# An antibody Fv against a conjugal transfer protein

Target, a conjugal transfer protein from Gammaproteobacteria: MKRKLALIAVTAILSIQPAHAKDACKTVLCMAGMVQGAGVVSGCSGAVGDYFSIIKFKNGKFSPSRTASARGSFLNSCPSHSGWASTINSQYGRMRSFGF

Starting Fv, heavy chain (HC) and light chain (LC): VH: QVQLQQSDAELVKPGASVKISCKASGYSFTVFAMHWVKQKPEQGLEWIGYIDAGKGEIKYNEKFKGKATLTADKSSSTAYMQLNSLTSEDSAVYFCKMSVQNYWGQGTTLTVSS VL: DIVMTQSQKFMSTSLGNRVSVTCKASQNVDEELAWFQQKPGQSPKTLIYSADVRASGVPDRFTGSGSGTDFTLTINNVQSEDLAEYFCQQYYDLPATFGGGTKLEIK

Structure prediction before any mutation:
Amino acid sequence: MKRKLALIAVTAILSIQPAHAKDACKTVLCMAGMVQGAGVVSGCSGAVGDYFSIIKFKNGKFSPSRTASARGSFLNSCPSHSGWASTINSQYGRMRSFGF
Amino acid sequence: QVQLQQSDAELVKPGASVKISCKASGYSFTVFAMHWVKQKPEQGLEWIGYIDAGKGEIKYNEKFKGKATLTADKSSSTAYMQLNSLTSEDSAVYFCKMSVQNYWGQGTTLTVSS
Amino acid sequence: DIVMTQSQKFMSTSLGNRVSVTCKASQNVDEELAWFQQKPGQSPKTLIYSADVRASGVPDRFTGSGSGTDFTLTINNVQSEDLAEYFCQQYYDLPATFGGGTKLEIK
Repeated sequence: MKRKLALIAVTAILSIQPAHAKDACKTVLCMAGMVQGAGVVSGCSGAVGDYFSIIKFKNGKFSPSRTASARGSFLNSCPSHSGWASTINSQYGRMRSFGF
Repeated sequence: QVQLQQSDAELVKPGASVKISCKASGYSFTVFAMHWVKQKPEQGLEWIGYIDAGKGEIKYNEKFKGKATLTADKSSSTAYMQLNSLTSEDSAVYFCKMSVQNYWGQGTTLTVSS
Repeated sequence: DIVMTQSQKFMSTSLGNRVSVTCKASQNVDEELAWFQQKPGQSPKTLIYSADVRASGVPDRFTGSGSGTDFTLTINNVQSEDLAEYFCQQYYDLPATFGGGTKLEIK
């Protein structure tokens, strides 16, 4: 009882994931610019990087579908995304950051 | 919107070295990797390697280790590829290409001739 | 190294037709495959990445399909500006490798 409860509490406290919670609305704005052909505009390098840094694996191997799902969840956490989350993700959601 | 501008064509002698540049406009240089590709008419396209200036990561095709050296200058948004100990086999068009986005440089023709 | 094979070096077609360019990998590359278009005297352009995702600005008449080892680029309603060479490329394992190319001629 005591040992298991202490480990669970400590583990839960240490599971903070700051990269997922970064500026989702800024990322929607910056990635919409990517979709529209503007490329990475001034002030957007960090937000675009945050999007592509979300990478998911299945069985130790890059998973395009799980990556797209995680990126979609991140963009959808912006209440004002106005449908841009799905548009951005259809274009870029399955892409590796070093993809050719 | 983003353009990749490569340095001019080079005519050099065997045994020399050359440094080809690729300047990126816009703000993508530290976000995405810069790839280098060799093209010969009869041999097609070969991947040389990439440099990710933002992460400080460099990867080479084993075939080009010792031949090619990739560097980057973040302040000028310019990637460089140095080719050493040149032979006629190095005569080709060399392209830079930014990952993720559809941006290719215009190509730099290298001619190695005695 | 993963060998990418495009068995047809040349293809010829007429305006409005549908053509399919094939590419075979020597081992599994999942969906980590791109298609490029190169017009005479120009740099390559990315058409398709992740096997079936069109790059920004690429017309809907270009579609990619396949996974694993067998991949196809389909060009519907072929236009005169589609006169080009088409390359596949895997980026599943390094070194990334290209197919030998397929030259499309428009009659």

Numbering is sequential along each chain, and residues without an HC or LC label belong to the target. Every structure and outcome here was computed, and none was measured.

The site combined helical residues, including M34, S45, V48, F52, Q91 and Y92, with loops around V40, K61 and R94 to F100. In the starting model, CDR-H1 lay along V40 to V48, the LC faced P64, Q91 and R94, and F100 sat between the two antibody chains.

## 1. HC position 28

The first mutant changed S to Y at HC position 28, in CDR-H1, where the serine rested against V40. The mutation was predicted to be severely damaging. No reliable pose emerged, so it can only be inferred that the ring was too bulky for this spot.

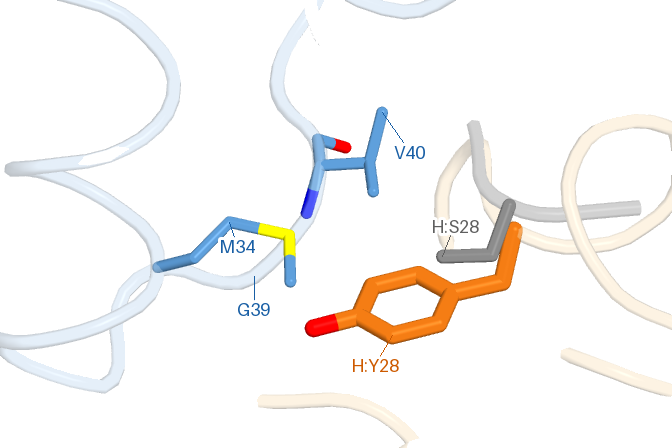
S to Y at HC position 28 near target M34, G39 and V40, with the old side chain gray, the new one orange and target residues blue. In every panel, a dashed line is a polar contact in that particular model; the text counts only contacts that most of the models share.

## 2. HC positions 28 and 99

This mutant combined S to G at HC position 28 with S to D at HC position 99, in CDR-H3. HC S28 touched V40, while HC S99 hydrogen-bonded to the S97 backbone and leaned on F98.

The pair came out behind in the prediction. Glycine only grazed V40, and the aspartate bonded to the backbone of F98 and G99 instead of S97. Either change could have been responsible.

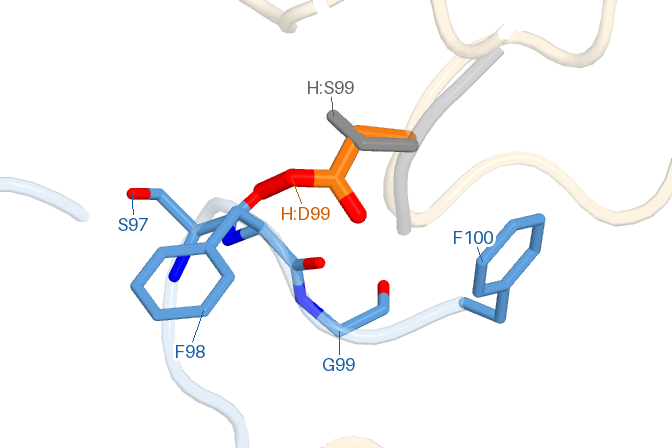
S to D at HC position 99, with target S97, F98, G99 and F100.

## 3. LC position 54

R to Q at LC position 54 replaced a CDR-L2 arginine that just brushed Q91. It was predicted to be tolerated, without improving on the running best. The glutamine bonded to Q91 through its own backbone, suggesting that the side chain mattered little.

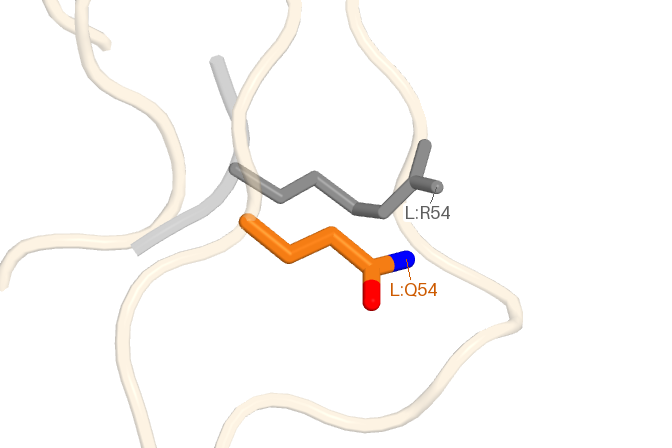
R to Q at LC position 54, with no target residue close enough to draw.

## 4. LC position 32

In CDR-L1, E to Y at LC position 32 removed a glutamate lying against F62 and R96. The mutant fell far behind in the prediction. Its pose was too uncertain to read contacts from, though a rigid ring may have fitted poorly between these target loops.

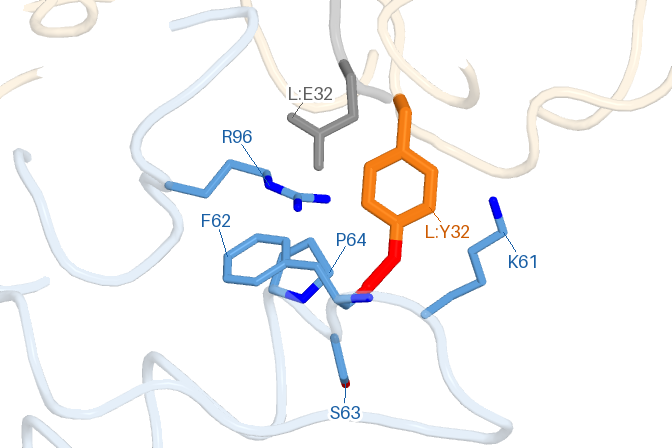
E to Y at LC position 32, with target K61 to P64 and R96.

## 5. LC positions 52 and 91

D to E at LC position 52 came with Y to E at LC position 91. The aspartate had formed a salt bridge with R94, and the tyrosine had contacted G99.

The prediction was essentially unchanged. LC E52 lost the bridge, while LC E91 hydrogen-bonded to R96 and the F100 backbone. Gains and losses may have cancelled, and neither mutation was kept.

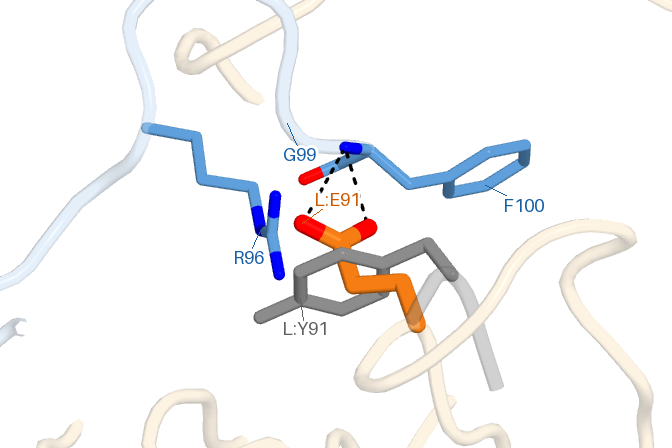
Y to E at LC position 91, with target R96, G99 and F100.

## 6. HC position 26

G to E at HC position 26 altered a CDR-H1 residue with no lasting hold on the target. This was predicted to be advantageous, and the mutant became the running best.

The glutamate stayed clear of the target too. HC F32 gained contact with V40, and HC Q101 lost M34. A shift in the loop is possible, but the contacts did not explain the gain.

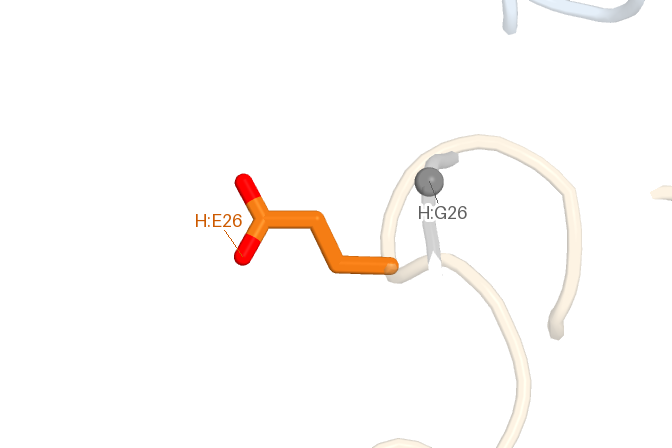
G to E at HC position 26, with the old binder laid onto the new pose and no target residue close enough to draw.

## 7. HC position 99

S to D at HC position 99 was now made alone, replacing the serine that bonded to the S97 backbone and touched F98. The prediction put it behind the running best.

The aspartate bonded to the F98 backbone instead, and LC F98 lost contact with target F100. A small neutral hydroxyl probably suited this enclosed spot better than a charge. This mutation could also account for the setback in mutant 2.

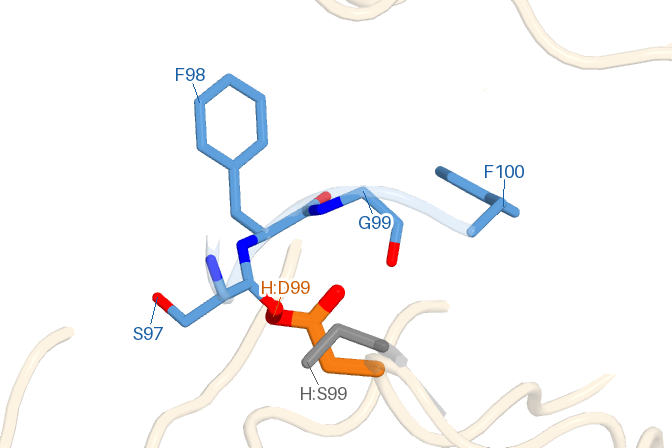
S to D at HC position 99, beside target S97 to F100.

## 8. HC position 103 and LC position 32

Y to F at HC position 103, in CDR-H3, was paired with E to R at LC position 32. In the running best, the tyrosine skimmed G37, and the glutamate only lightly touched F62 and P64.

Together they were predicted to be tolerated, and were not retained. The phenylalanine met G39 and the arginine kept the same faint contacts, while the bridge from LC D52 to R94 disappeared. Since charge reversal passed in this pairing, the earlier trouble with tyrosine more likely reflected shape than loss of the acid.

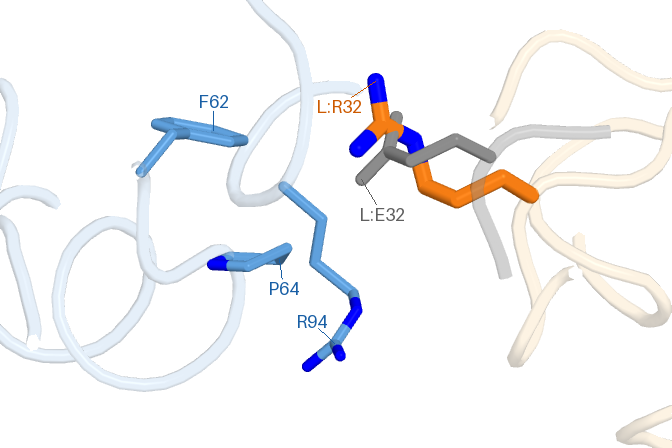
E to R at LC position 32, with target F62, P64 and R94.

## 9. HC position 28

S to D at HC position 28 again replaced the serine beside V40. The predicted damage was large.

The aspartate hydrogen-bonded to S45, but neighbouring HC Y27 lost its own backbone bond to S45 and its contacts with V41 and S42. The new bond apparently came at the expense of the loop's seating. Taken with the tyrosine result, this suggested a need for a small, uncharged residue.

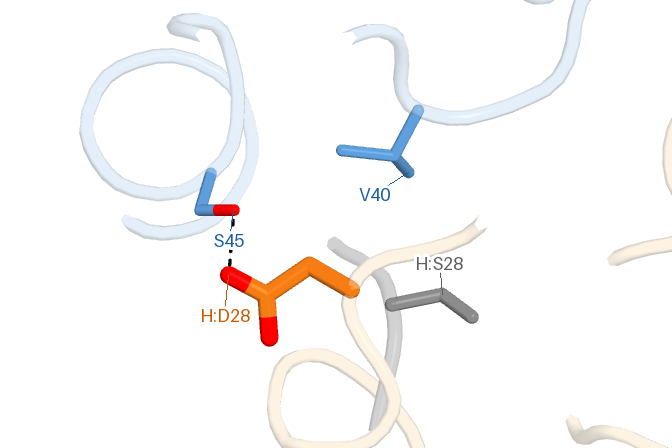
S to D at HC position 28, with target V40 and S45.

## 10. LC positions 49 and 56

This mutant carried Y to F at LC position 49, in the framework, and S to I at LC position 56, in CDR-L2. The tyrosine had hydrogen-bonded to Q91 and lain against M95, while the serine had marginal contact with V35, G37 and Q91.

It came out ahead in the prediction, and both mutations joined HC E26 in the running best. LC F49 gave up the hydrogen bonds but nestled against Q91 and M95, and LC I56 settled onto V35 and Q91. HC K55 also gained a bond to S97. Better nonpolar coverage was a plausible cause, though neither mutation was tested alone.

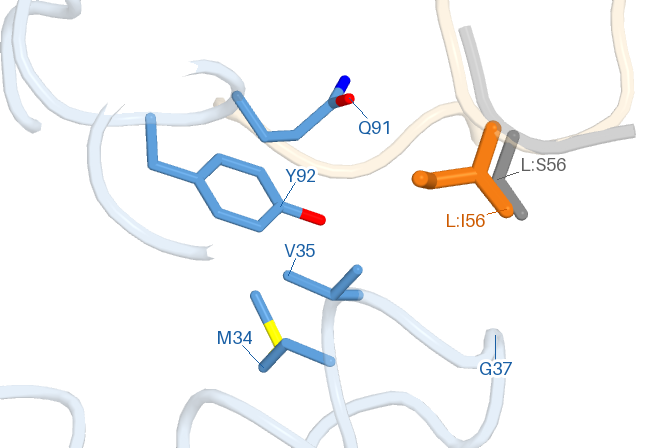
S to I at LC position 56, with target M34, V35, G37, Q91 and Y92.

## 11. HC positions 50 and 103

Y to S at HC position 50, in CDR-H2, accompanied Y to F at HC position 103. The first tyrosine had pressed against F98, and the second had grazed G39.

The mutant finished level in the prediction. Neither new residue kept a consistent target contact, and HC A33 lost F98 while HC K55 lost S97. These interactions appeared dispensable.

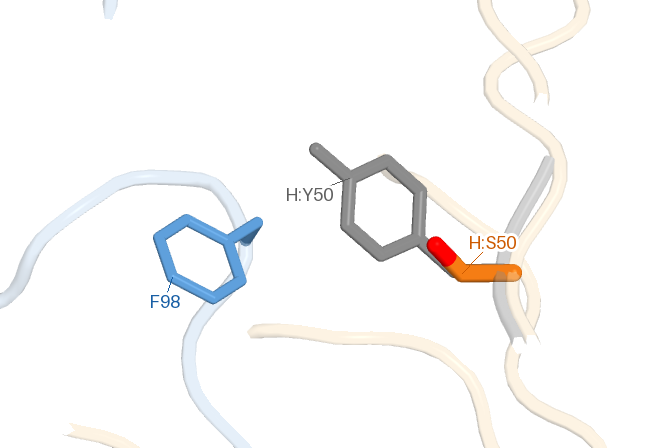
Y to S at HC position 50, with target F98.

## 12. HC position 103

Y to N at HC position 103 removed the ring that skirted G39. This was predicted to be tolerated. The asparagine did not engage the target, and HC V100 lost contact with S97. As with phenylalanine, the result suggested a peripheral position.

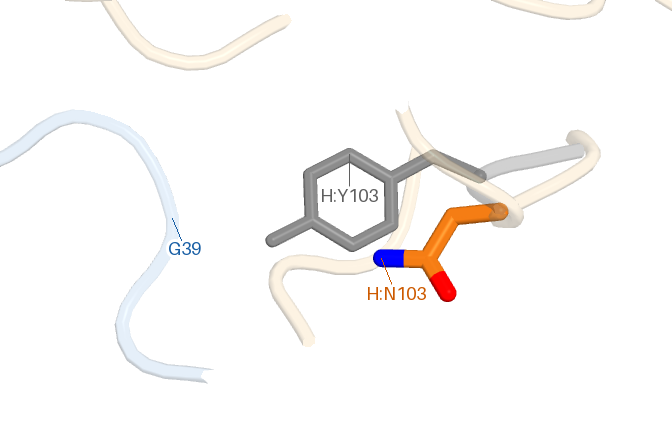
Y to N at HC position 103, with target G39.

## 13. HC position 50

Y to L at HC position 50 put an aliphatic side chain in place of the ring against F98. The prediction hardly moved. Leucine only just reached F98, and the same HC A33 and HC K55 contacts were lost as with serine. An aromatic partner here seemed unnecessary.

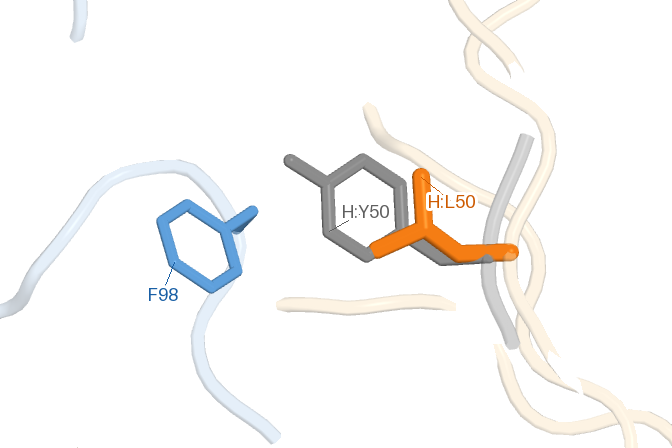
Y to L at HC position 50, with target F98.

## 14. LC position 50

S to V at LC position 50 replaced a CDR-L2 serine in slight contact with R94. It came out neither ahead nor behind in the prediction. Valine lay against R94 and M95, but HC V100 lost M95, so the extra nonpolar contact may merely have been a trade.

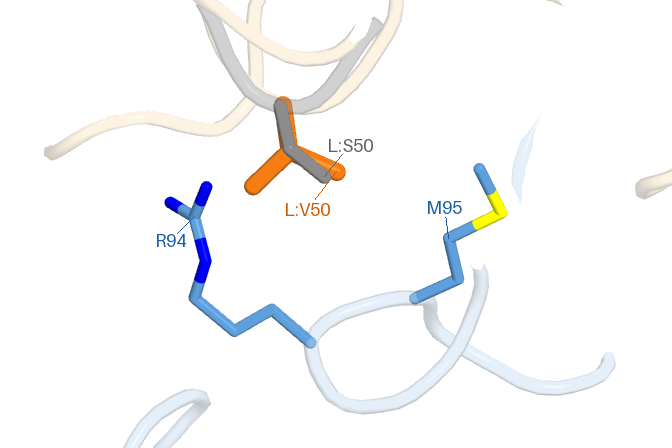
S to V at LC position 50, with target R94 and M95.

## 15. LC position 31

E to R at LC position 31 reversed the charge of a CDR-L1 residue that touched P64 and formed a salt bridge with R94. The mutation was predicted to be tolerated, with no gain.

The arginine placed a positive charge near R94, and LC D52 lost its bridge as well. However, LC E32 formed a new one with R94, which may have compensated.

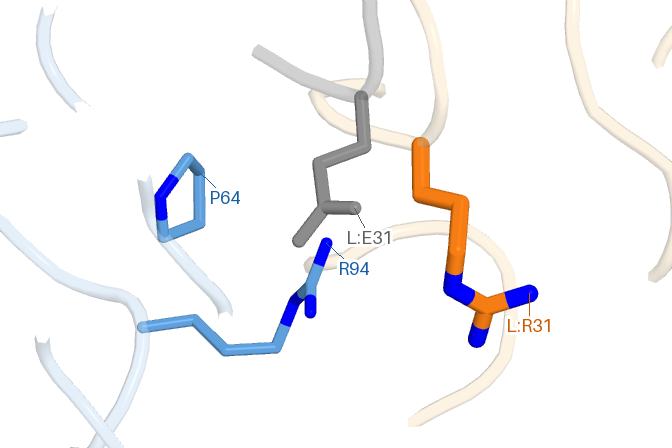
E to R at LC position 31, with target P64 and R94.

## The resulting design

The best design overall was mutant 10, carrying G to E at HC position 26, Y to F at LC position 49 and S to I at LC position 56. It came out ahead of the start in the prediction, with a confidently modelled interface.

Final sequence: VH: QVQLQQSDAELVKPGASVKISCKASEYSFTVFAMHWVKQKPEQGLEWIGYIDAGKGEIKYNEKFKGKATLTADKSSSTAYMQLNSLTSEDSAVYFCKMSVQNYWGQGTTLTVSS VL: DIVMTQSQKFMSTSLGNRVSVTCKASQNVDEELAWFQQKPGQSPKTLIFSADVRAIGVPDRFTGSGSGTDFTLTINNVQSEDLAEYFCQQYYDLPATFGGGTKLEIK

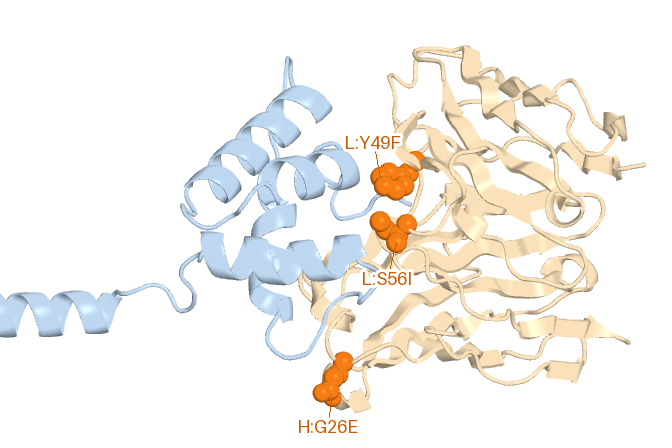
The final complex, with the target pale blue, the binder pale orange and side chains that differ from the start as orange spheres.

## What the predictions favored

The modelled interface centred on target F100, enclosed by HC H35, V37, W47, K97 and W104 and LC F36, Q89, Y91 and F98. Beside it, HC V100 covered F52, Y92 and M95 and paired backbones with G99, while HC Y27, V31 and F32 held the surface from V40 to F52. These roles rested mostly on the structures, since few of these residues were mutated.

The predictions favored small, neutral serines at HC positions 28 and 99, and nonpolar side chains together at LC positions 49 and 56, over V35, Q91 and M95. Glutamate at HC position 26 was also favored, for unclear reasons. HC positions 50 and 103 and LC position 54 were permissive, and no single salt bridge to R94 appeared essential.

The choices to avoid were tyrosine or aspartate at HC position 28, aspartate at HC position 99 and tyrosine at LC position 32. A new hydrogen bond did not by itself signal a predicted gain, particularly when neighbouring residues lost their hold.